Mutating an antibody against a Paenibacillus stress response protein

The target was an Asp23/Gls24 family envelope stress response protein from Paenibacillus.

Target sequence: MMIQTSEGKVSISNQVITKITEKALRDIEGIRVVTGGLNDILSQLSSSRQSKGITIHRLDAVTNVELRIIVDYGVKIHQVCRELQQRVKNLIENITGSSIGEIFVKVEGIALD

Starting antibody Fv, numbered sequentially along each chain: VH: EVQLVQSGPELKKPGASVKVSCKASGYNIAESIINWVRQAPGQGLEWMGWILGLIDQTTYADDFKGRFVFSLDTSVSTAYLQISSLKAEDTAVYYCERQSKESNWGQGTLVTVSS VL: DIQVTQSPSSLSASVGDRVTITCITSTDIGTLLNWYQQKPGKVPKLLISGASTLLPGVPSRFSGSGSGTDFTLTISSLQPEDVATYYCLQNYGDTFTFGQGTKVEIK

This is the structural model for those sequences.
């Protein structure tokens, strides 16, 4: 069962994790955030502004982050995804002082510009 | 090596203001939460709030909303705590603390408010 | 704000004794609770994060346990250098809360 709630409070870790992850995505070249195209899962979970392509799963104090991205044409996808996972994990763990579970990266397309 | 070096002790009169500095080295100050913690003489630790430069966000404990202001100057890698309208009850040691897996503390700044 | 009640406020024990300190929170915080040690005249030092994870360099006689609302710090065999005040901190909410502290002394 994947249910996470702060019972009417905004959990610092969820909002902080989302904002950190957005900054990390902007700092890595060759990656674009998924925008609008795959709305089913994220829109079902969203109450207001959903961070597009970022989903936070909490189970028993283990926080996992799912990232949905589009990569630029010609990048080495495995290298870029590994770099993204390391950057996101390192930033979140350094900022929160807490261990993060898994960073799952779903590559949903290639940008052909 | 991560270090947090705070400004020296301050002696103030009631009604004055004080600005405590906390200079960080060994990491990017904007990429970690900086907690501010107060300890009155002979008393326990009191969490005041935090600042996170990466996302331009501050949070204050209820008792510290109003006269206490956190700020950050990334160009000099320094966090600040400003206390206005000082009261005798503000006499305490003020710590900055980098929140991370390692947890790094400044050495503390004694602020004494005395008429 | 989440309330944290730490007990006892002080204790005195002999070298080699087992010492336990408890923190009880007003709401379920999972395992998001840290333990700090402050020796006289020193800055605080993080001992345990996430209720049970010892930081590097912390002696193995220290352990932490608990989840939800009830948390315990244990010193399995008290040593003279463990004279300090111990604090728990909940870091689950948007605002954090220290326990009141437990002063540990040697008889």
């Amino acid at each position: 069962m994947m249910i996470q709630t702060s019972e009417g409070k905004v959990s610092i870790s969820n909002q902080v994790i989302t904002k950190i992850t957005e900054k990390a995505l902007r700092d890595i070249e060759g990656i674009r955030v998924v925008t609008g195209g795959l709305n089913d899962i994220l829109s079902q979970l969203s109450s207001s502004r959903q961070s597009k392509g970022i989903t936070i799963h909490r189970l028993d104090a283990v926080t996992n982050v799912e990232l949905r991205i589009i990569v630029d044409y010609g990048v080495k996808i495995h290298q870029v995804c590994r770099e993204l996972q390391q950057r996101v994990k390192n930033l979140i763990e350094n900022i929160t002082g807490s261990s993060i579970g898994e960073i799952f990266v779903k590559v949903e397309g290639i940008a052909l510009d | 090596e991560v270090q947090l070096v705070q400004s020296g002790p301050e002696l103030k009169k009631p009604g004055a203001s004080v600005k405590v500095s906390c200079k960080a080295s060994g990491y990017n100050i904007a990429e970690s939460i900086i907690n501010w913690v107060r300890q009155a003489p002979g008393q326990g630790l009191e969490w005041m709030g935090w600042i996170l430069g990466l996302i331009d966000q501050t949070t204050y404990a209820d008792d510290f909303k109003g006269r206490f202001v956190f700020s950050l100057d990334t160009s000099v890698s320094t966090a600040y705590l400003q206390i206005s309208s000082l009261k005798a009850e503000d006499t305490a040691v003020y710590y900055c603390e980098r929140q991370s897996k390692e947890s790094n503390w400044g050495q503390g700044t004694l602020v004494t408010v005395s008429s | 704000d989440i309330q944290v009640t730490q007990s006892p406020s002080s204790l005195s024990a002999s070298v080699g004794d087992r010492v336990t300190i408890t923190c009880i929170t007003s709401t379920d915080i999972g395992t998001l609770l840290n333990w700090y040690q402050q020796k006289p005249g020193k800055v605080p030092k993080l001992l345990i994060s996430g209720a049970s994870t010892l930081l590097p360099g912390v002696p193995s006689r220290f352990s932490g346990s608990g989840s939800g609302t009830d948390f315990t710090l244990t010193i399995s065999s008290l040593q003279p250098e463990d004279v300090a005040t111990y604090y728990c901190l909940q870091n689950y909410g948007d605002t954090f809360t220290f326990g009141q502290g437990t002063k540990v002394e040697i008889k």

Nothing here was measured in an experiment; the structures and the effects on binding are all computational predictions.

The first design changed heavy Ser100 to Glu in CDR-H3, where the serine rested against the target's Asn94. The mutation was predicted to impair binding relative to the starting antibody, which remained the reference. No reliable pose emerged for the mutant. The target's Glu93 lay nearby, so a longer, negatively charged side chain may have been repelled.

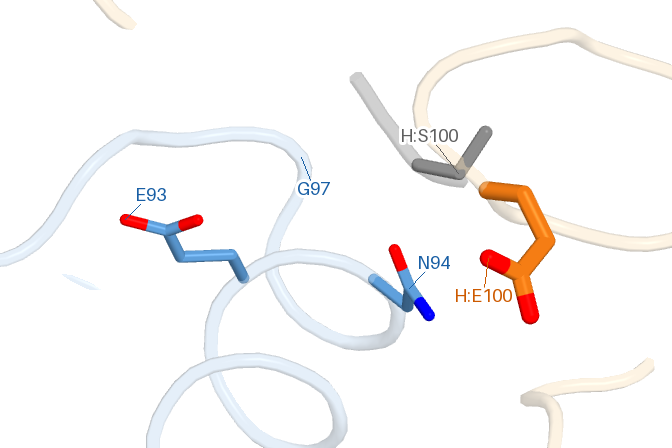
Heavy Ser100 to Glu near the target's Glu93, Asn94 and Gly97, with the old side chain in gray, the new one in orange and target residues in blue. Here and below, any dashes link polar atoms that lie close in one sampled model; the text follows the consensus of the predictions, so the two can differ.

The second design combined heavy Leu52 to Ala with heavy Ser100 to Asp. The leucine, in CDR-H2, lay against the target's Ile95, and the serine against its Asn94. Together they were predicted to impair binding, and the antibody could not be placed with confidence. Trimming a hydrophobic side chain and adding an acid near the target's Glu93 were both plausible causes.

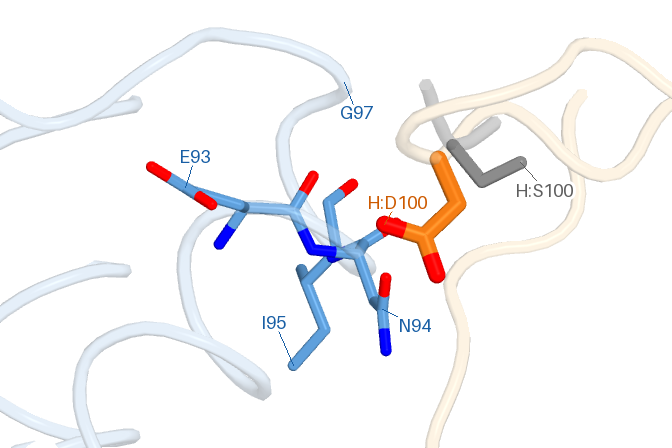
Heavy Ser100 to Asp, overlaid on the reference pose beside the target's Glu93, Asn94 and Ile95.

Next came heavy Leu54 to Gln with heavy Lys101 to Asn. Leu54 in CDR-H2 touched the target's helical Ile20 and Lys23, while Lys101 in CDR-H3 formed a salt bridge with its Glu93. The prediction was for impaired binding. The pose became uncertain, and the cost of making a hydrophobic contact polar could not be separated from that of removing a charge.

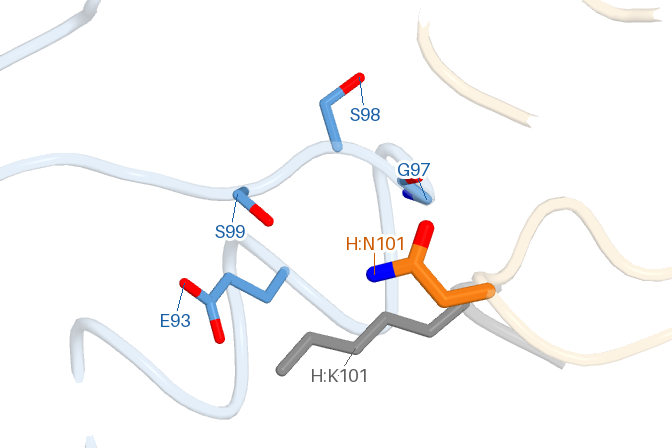
Heavy Lys101 to Asn, overlaid on the reference pose near the target's Glu93 and Gly97.

In CDR-L1, light Gly30 to Glu replaced a residue that had no consistent contact with the target. This was predicted to improve binding greatly, and the design became the reference. The glutamate made no consistent contact either. Elsewhere, light Thr31 gained a hydrogen bond to the target's Lys9, light Gly93 paired backbone to backbone with its Ser11, and heavy Lys101 met its Gly97. Replacing a flexible glycine may have steadied the loop, but the contacts did not directly explain the gain.

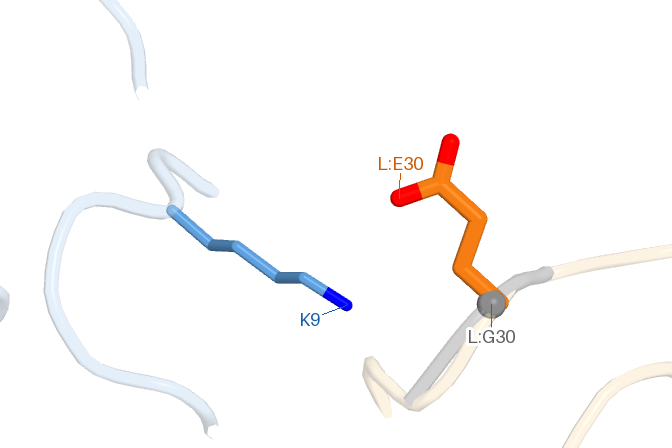
Light Gly30 to Glu near the target's Lys9, with the earlier antibody overlaid on the new pose.

With light Glu30 carried forward, the following design paired heavy Leu52 to Ser with heavy Ser100 to Glu. The leucine now lay against the target's Ile20 and Ile95, while the serine only grazed its Gly97. The pair was predicted to impair binding severely and yielded no dependable pose. Serine would be a poor partner for those isoleucines, though Glu100 had already been unfavorable alone and may have shared the blame.

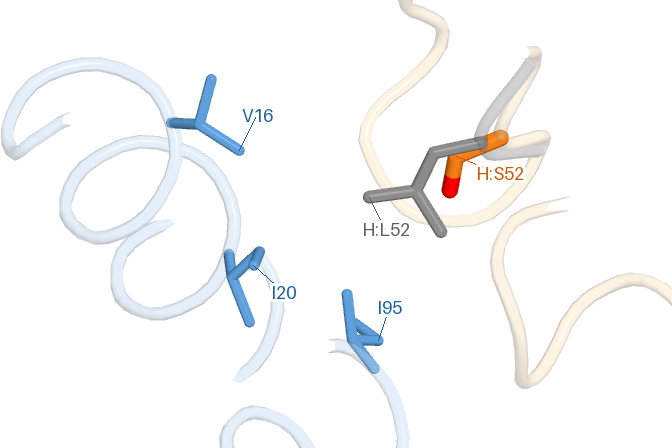
Heavy Leu52 to Ser, overlaid on the reference pose among the target's Val16, Ile20 and Ile95.

Heavy Ile55 to Leu altered a CDR-H2 residue that sat against the target's Lys19 and Ile20. A large impairment of binding was predicted, with no trustworthy pose. Leucine matches isoleucine in size and hydrophobicity but branches one carbon farther from the backbone, so the exact shape probably mattered, either for the fit against the helix or for the loop's conformation.

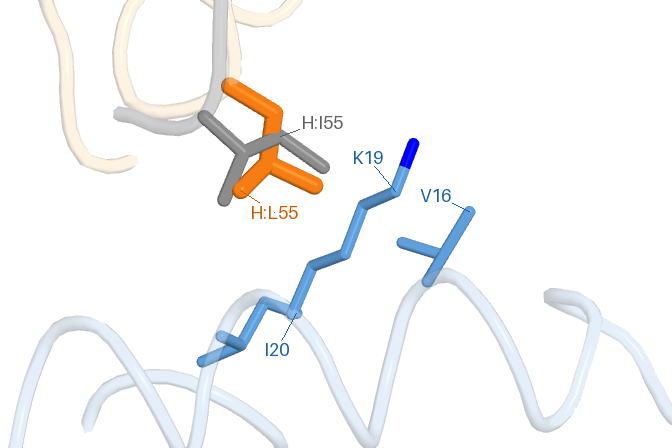
Heavy Ile55 to Leu beside the target's Val16, Lys19 and Ile20.

Farther along CDR-H2, heavy Gln57 to Asp replaced a side chain that hydrogen bonded to the target's Lys19. The model predicted that this would impair binding. The aspartate did touch Lys19 and form a salt bridge with it, but the antibody adopted a different pose. The shorter side chain may have reached the lysine only at the expense of the fit elsewhere.

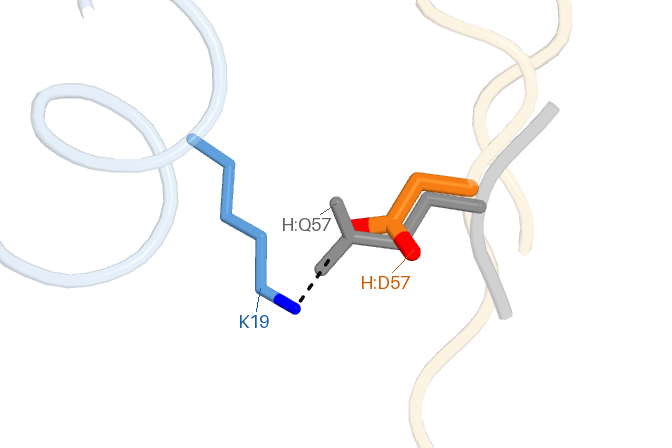
Heavy Gln57 to Asp at the target's Lys19, with the earlier antibody overlaid on the new pose.

Light Asn91 to Trp and light Tyr92 to Gly were then made together in CDR-L3. The asparagine leaned on the target's loop residue Ser11, which the tyrosine only brushed. This combination was predicted to impair binding. In a shifted pose, Trp91 reached the target's Thr96 and the Gly92 backbone hydrogen bonded to its Ser11, but light Thr31 lost its bond to the target's Lys9 and light Asp94 lost its bonds to Ser13 there. Tryptophan's bulk or glycine's flexibility could have disturbed the grip on this loop.

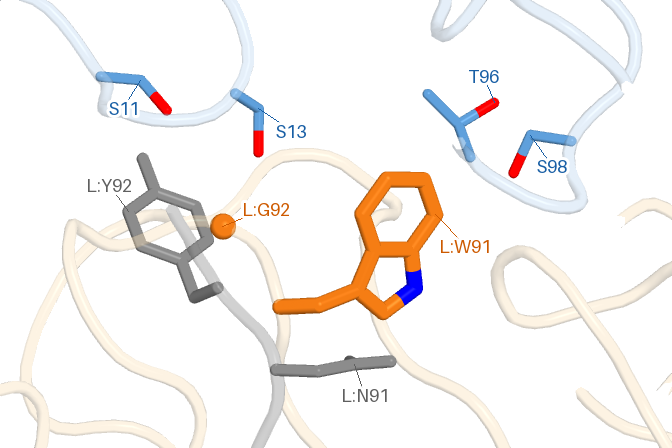
Light Asn91 to Trp and Tyr92 to Gly near the target's Ser11, Ser13 and Thr96.

The next mutation was heavy Glu31 to Val in CDR-H1. The glutamate formed a salt bridge with the target's Arg87 and lay along its Leu91, both in a helix. Binding was predicted to be strongly impaired, and no convincing pose was found. Valine might suit a leucine neighbor, but it cannot pair with arginine, which suggested that the charge was important.

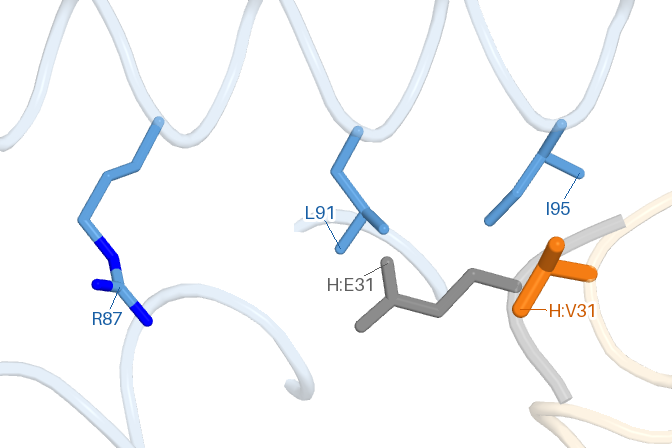
Heavy Glu31 to Val facing the target's Arg87, Leu91 and Ile95.

Light Phe96 to Arg changed a CDR-L3 residue with no lasting target contact. It was predicted to improve binding, so this design took over as the reference. The arginine hydrogen bonded to the backbone of the target's Ser11. Heavy Gln99 also gained a bond to that serine, while light Gly93 gave up its backbone pairing with it. A long hydrogen bond donor probably suited the loop's exposed backbone better than a phenyl ring did.

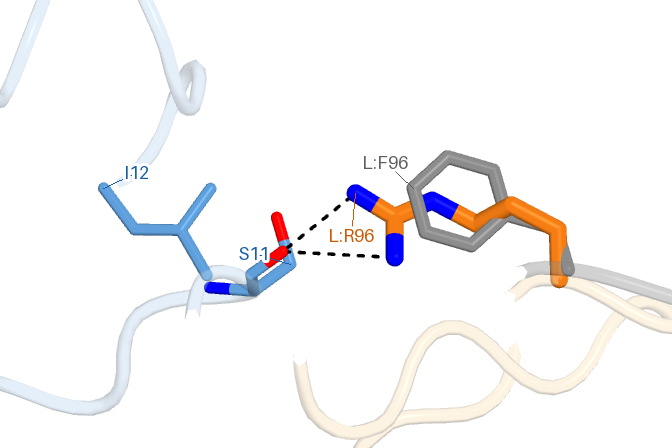
Light Phe96 to Arg beside the target's Ser11 and Ile12.

On the antibody carrying light Glu30 and Arg96, heavy Gln99 to Val was combined with light Asn91 to Ser. Both original residues met the target's Ser11, the CDR-H3 glutamine through a hydrogen bond and the asparagine through packing. The two mutations were predicted to impair binding. The pose moved, putting Val99 against the target's Thr5 and Glu7, while Ser91 touched its Val10 and bonded to the backbone of Lys9 and Ser11. Heavy Asn35 and Glu97 gained hydrogen bonds too, but Glu97 came close to the target's Glu7, and that repulsion may have offset the gains.

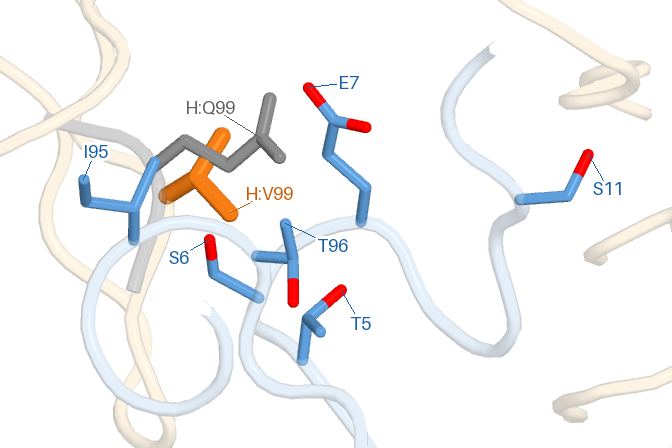
Heavy Gln99 to Val near the target's Thr5, Glu7 and Ser11.

Heavy Ile55 to Tyr returned to the side chain resting on the target's Lys19 and Ile20. This was predicted to impair binding sharply, leaving the placement of the antibody unresolved. Neither leucine nor a large aromatic had stood in for isoleucine, reinforcing the idea that this position needed its compact, beta-branched shape.

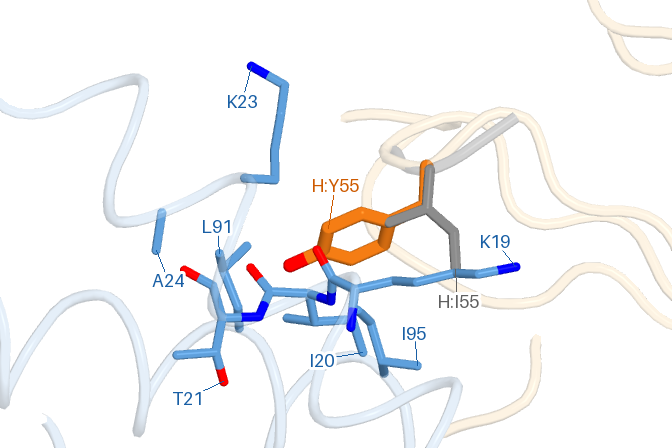
Heavy Ile55 to Tyr, overlaid on the reference pose by the target's Lys19, Ile20 and Lys23.

Another design joined heavy Lys101 to Pro with light Asn91 to Ser. In the reference, the lysine touched the target's Gly97 and the asparagine its Ser11. Improved binding was predicted, and both mutations passed into the new reference. Pro101 rested on the target's Asn94 and made a backbone hydrogen bond with its Glu7, while Ser91 met its Val10 and paired with the Ser11 backbone. Heavy Gln99 traded its bond to Ser11 for packing on Val10, and heavy Ser100 and Glu31 gained bonds to the target's Gly8 and Asn94, respectively. Proline may have stiffened CDR-H3 while the small serine let the target's loop approach, but neither was tested alone.

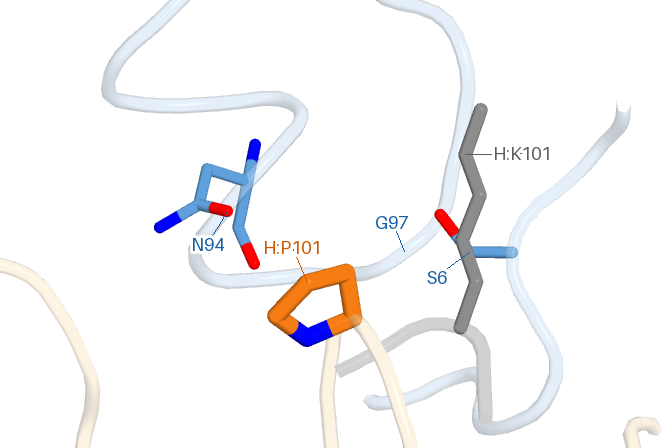
Heavy Lys101 to Pro near the target's Ser6, Asn94 and Gly97.

Light Leu32 to Phe enlarged a CDR-L1 side chain that lay on the target's Val10. Predicted binding was essentially unchanged, so the reference kept leucine. The ring spread across the target's Lys9, Val10 and Ser11. There seemed to be room for it, but a broader contact brought no evident benefit.

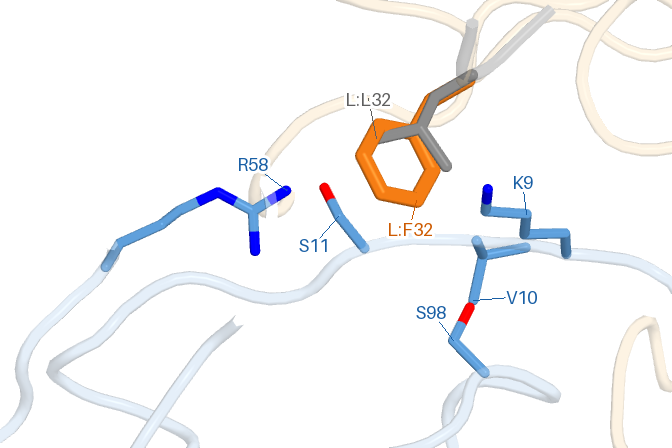
Light Leu32 to Phe along the target's Lys9, Val10 and Ser11.

Heavy Gln99 to Val was then tried alone, with the glutamine now lying against the target's Val10. It was predicted neither to improve nor to impair binding appreciably, and was not kept. Valine touched the target's Gly8 and Val10. Heavy Ser100 switched its hydrogen bonds from the target's Gly8 and Thr96 to Asn94 and Gly97, light Ser49 gained contact with Gly8, and light Leu32 lost Val10. These exchanges apparently balanced out.

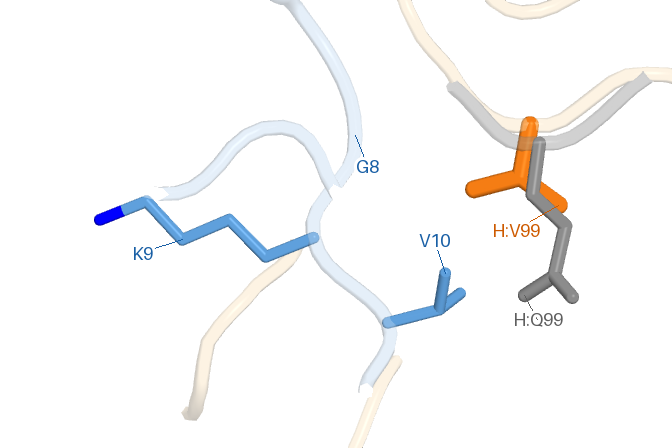
Heavy Gln99 to Val beside the target's Gly8, Lys9 and Val10.

Heavy Ser100 to Val removed the hydroxyl from a residue that bonded to the backbone of the target's Gly8 and Thr96 and also leaned on Thr96. Binding was predicted to stay about the same, and the reference stood. Valine nestled among the target's Gly8, Val10, Ile95 and Thr96, while heavy Glu31 and Pro101 lost their contacts with its Asn94. Hydrophobic packing may have made up for the missing hydrogen bonds.

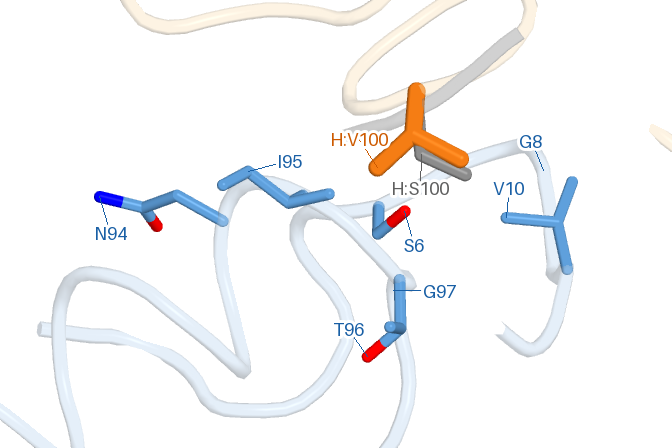
Heavy Ser100 to Val among the target's Gly8, Val10, Ile95 and Thr96.

Heavy Ser100 to Thr was paired with light Ser49 to Phe, a framework mutation. Both serines bonded to the target's backbone, the heavy one at Gly8 and Thr96 and the light one at Glu7 and Lys9. The design was predicted to impair binding greatly. The pose shifted, leaving Thr100 only grazing the target's Asn94 and Gly97, and Phe49 its Gly97. Heavy Gln99 lost the target's Val10, and heavy Glu31 and Pro101 lost its Asn94. Since the similarly sized valine had been tolerated at heavy position 100, the bulky phenylalanine was the likelier cause, though it was not isolated.

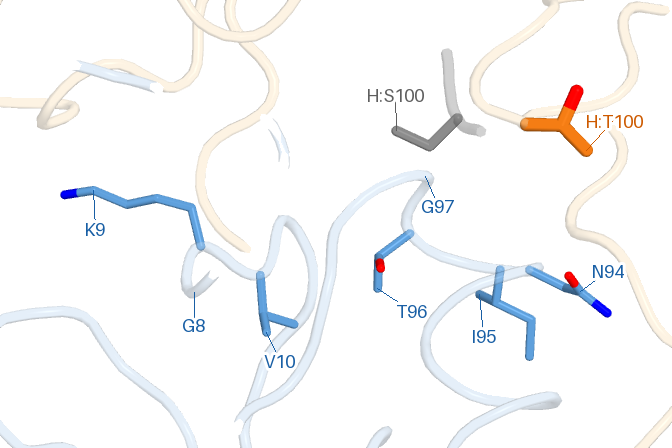
Heavy Ser100 to Thr near the target's Gly8, Asn94, Thr96 and Gly97.

The best design overall carried light Gly30 to Glu, Asn91 to Ser and Phe96 to Arg, plus heavy Lys101 to Pro. It was predicted to improve binding greatly over the start, with a confidently modelled interface. In this complex, light Glu30 formed a salt bridge with the target's Arg58 and touched its Ala61, contacts not seen when the mutation was introduced.

Final sequence: VH: EVQLVQSGPELKKPGASVKVSCKASGYNIAESIINWVRQAPGQGLEWMGWILGLIDQTTYADDFKGRFVFSLDTSVSTAYLQISSLKAEDTAVYYCERQSPESNWGQGTLVTVSS VL: DIQVTQSPSSLSASVGDRVTITCITSTDIETLLNWYQQKPGKVPKLLISGASTLLPGVPSRFSGSGSGTDFTLTISSLQPEDVATYYCLQSYGDTRTFGQGTKVEIK

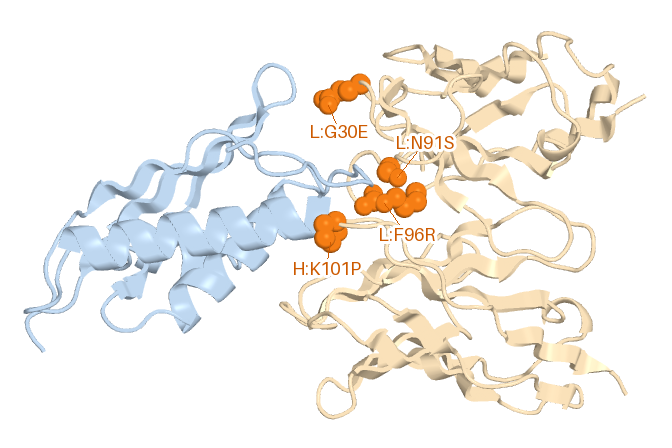
The whole final complex, with the target in pale blue, the antibody in pale orange and side chains that differ from the start as orange spheres.

Against this target's helices, the predictions favored hydrophobic heavy chain residues with a few polar partners. Heavy Ile33, Trp50, Leu52, Leu54 and Ile55 covered the patch around the target's Val16, Ile20, Leu91 and Ile95. The evidence was clearest for Ile55, since the leucines were only changed alongside other residues. Heavy position 31 favored an acid facing the target's Arg87, and heavy position 57 favored glutamine over aspartate at its Lys19.

Along the target's loop from Glu7 to Ser13, the predictions favored hydrogen bonding to the backbone, supplied by light Asn34, Ser49, Ser91, Asp94 and Arg96 and by heavy Ser100 and Pro101. They also favored glutamate over glycine at light position 30. Heavy positions 99 and 100 accepted valine in the final setting, and light position 32 accepted phenylalanine, without gain. They argued against acids at heavy position 100, reshaping heavy Ile55, and combinations that shrank heavy Leu52 or put large rings at light positions 49 or 91.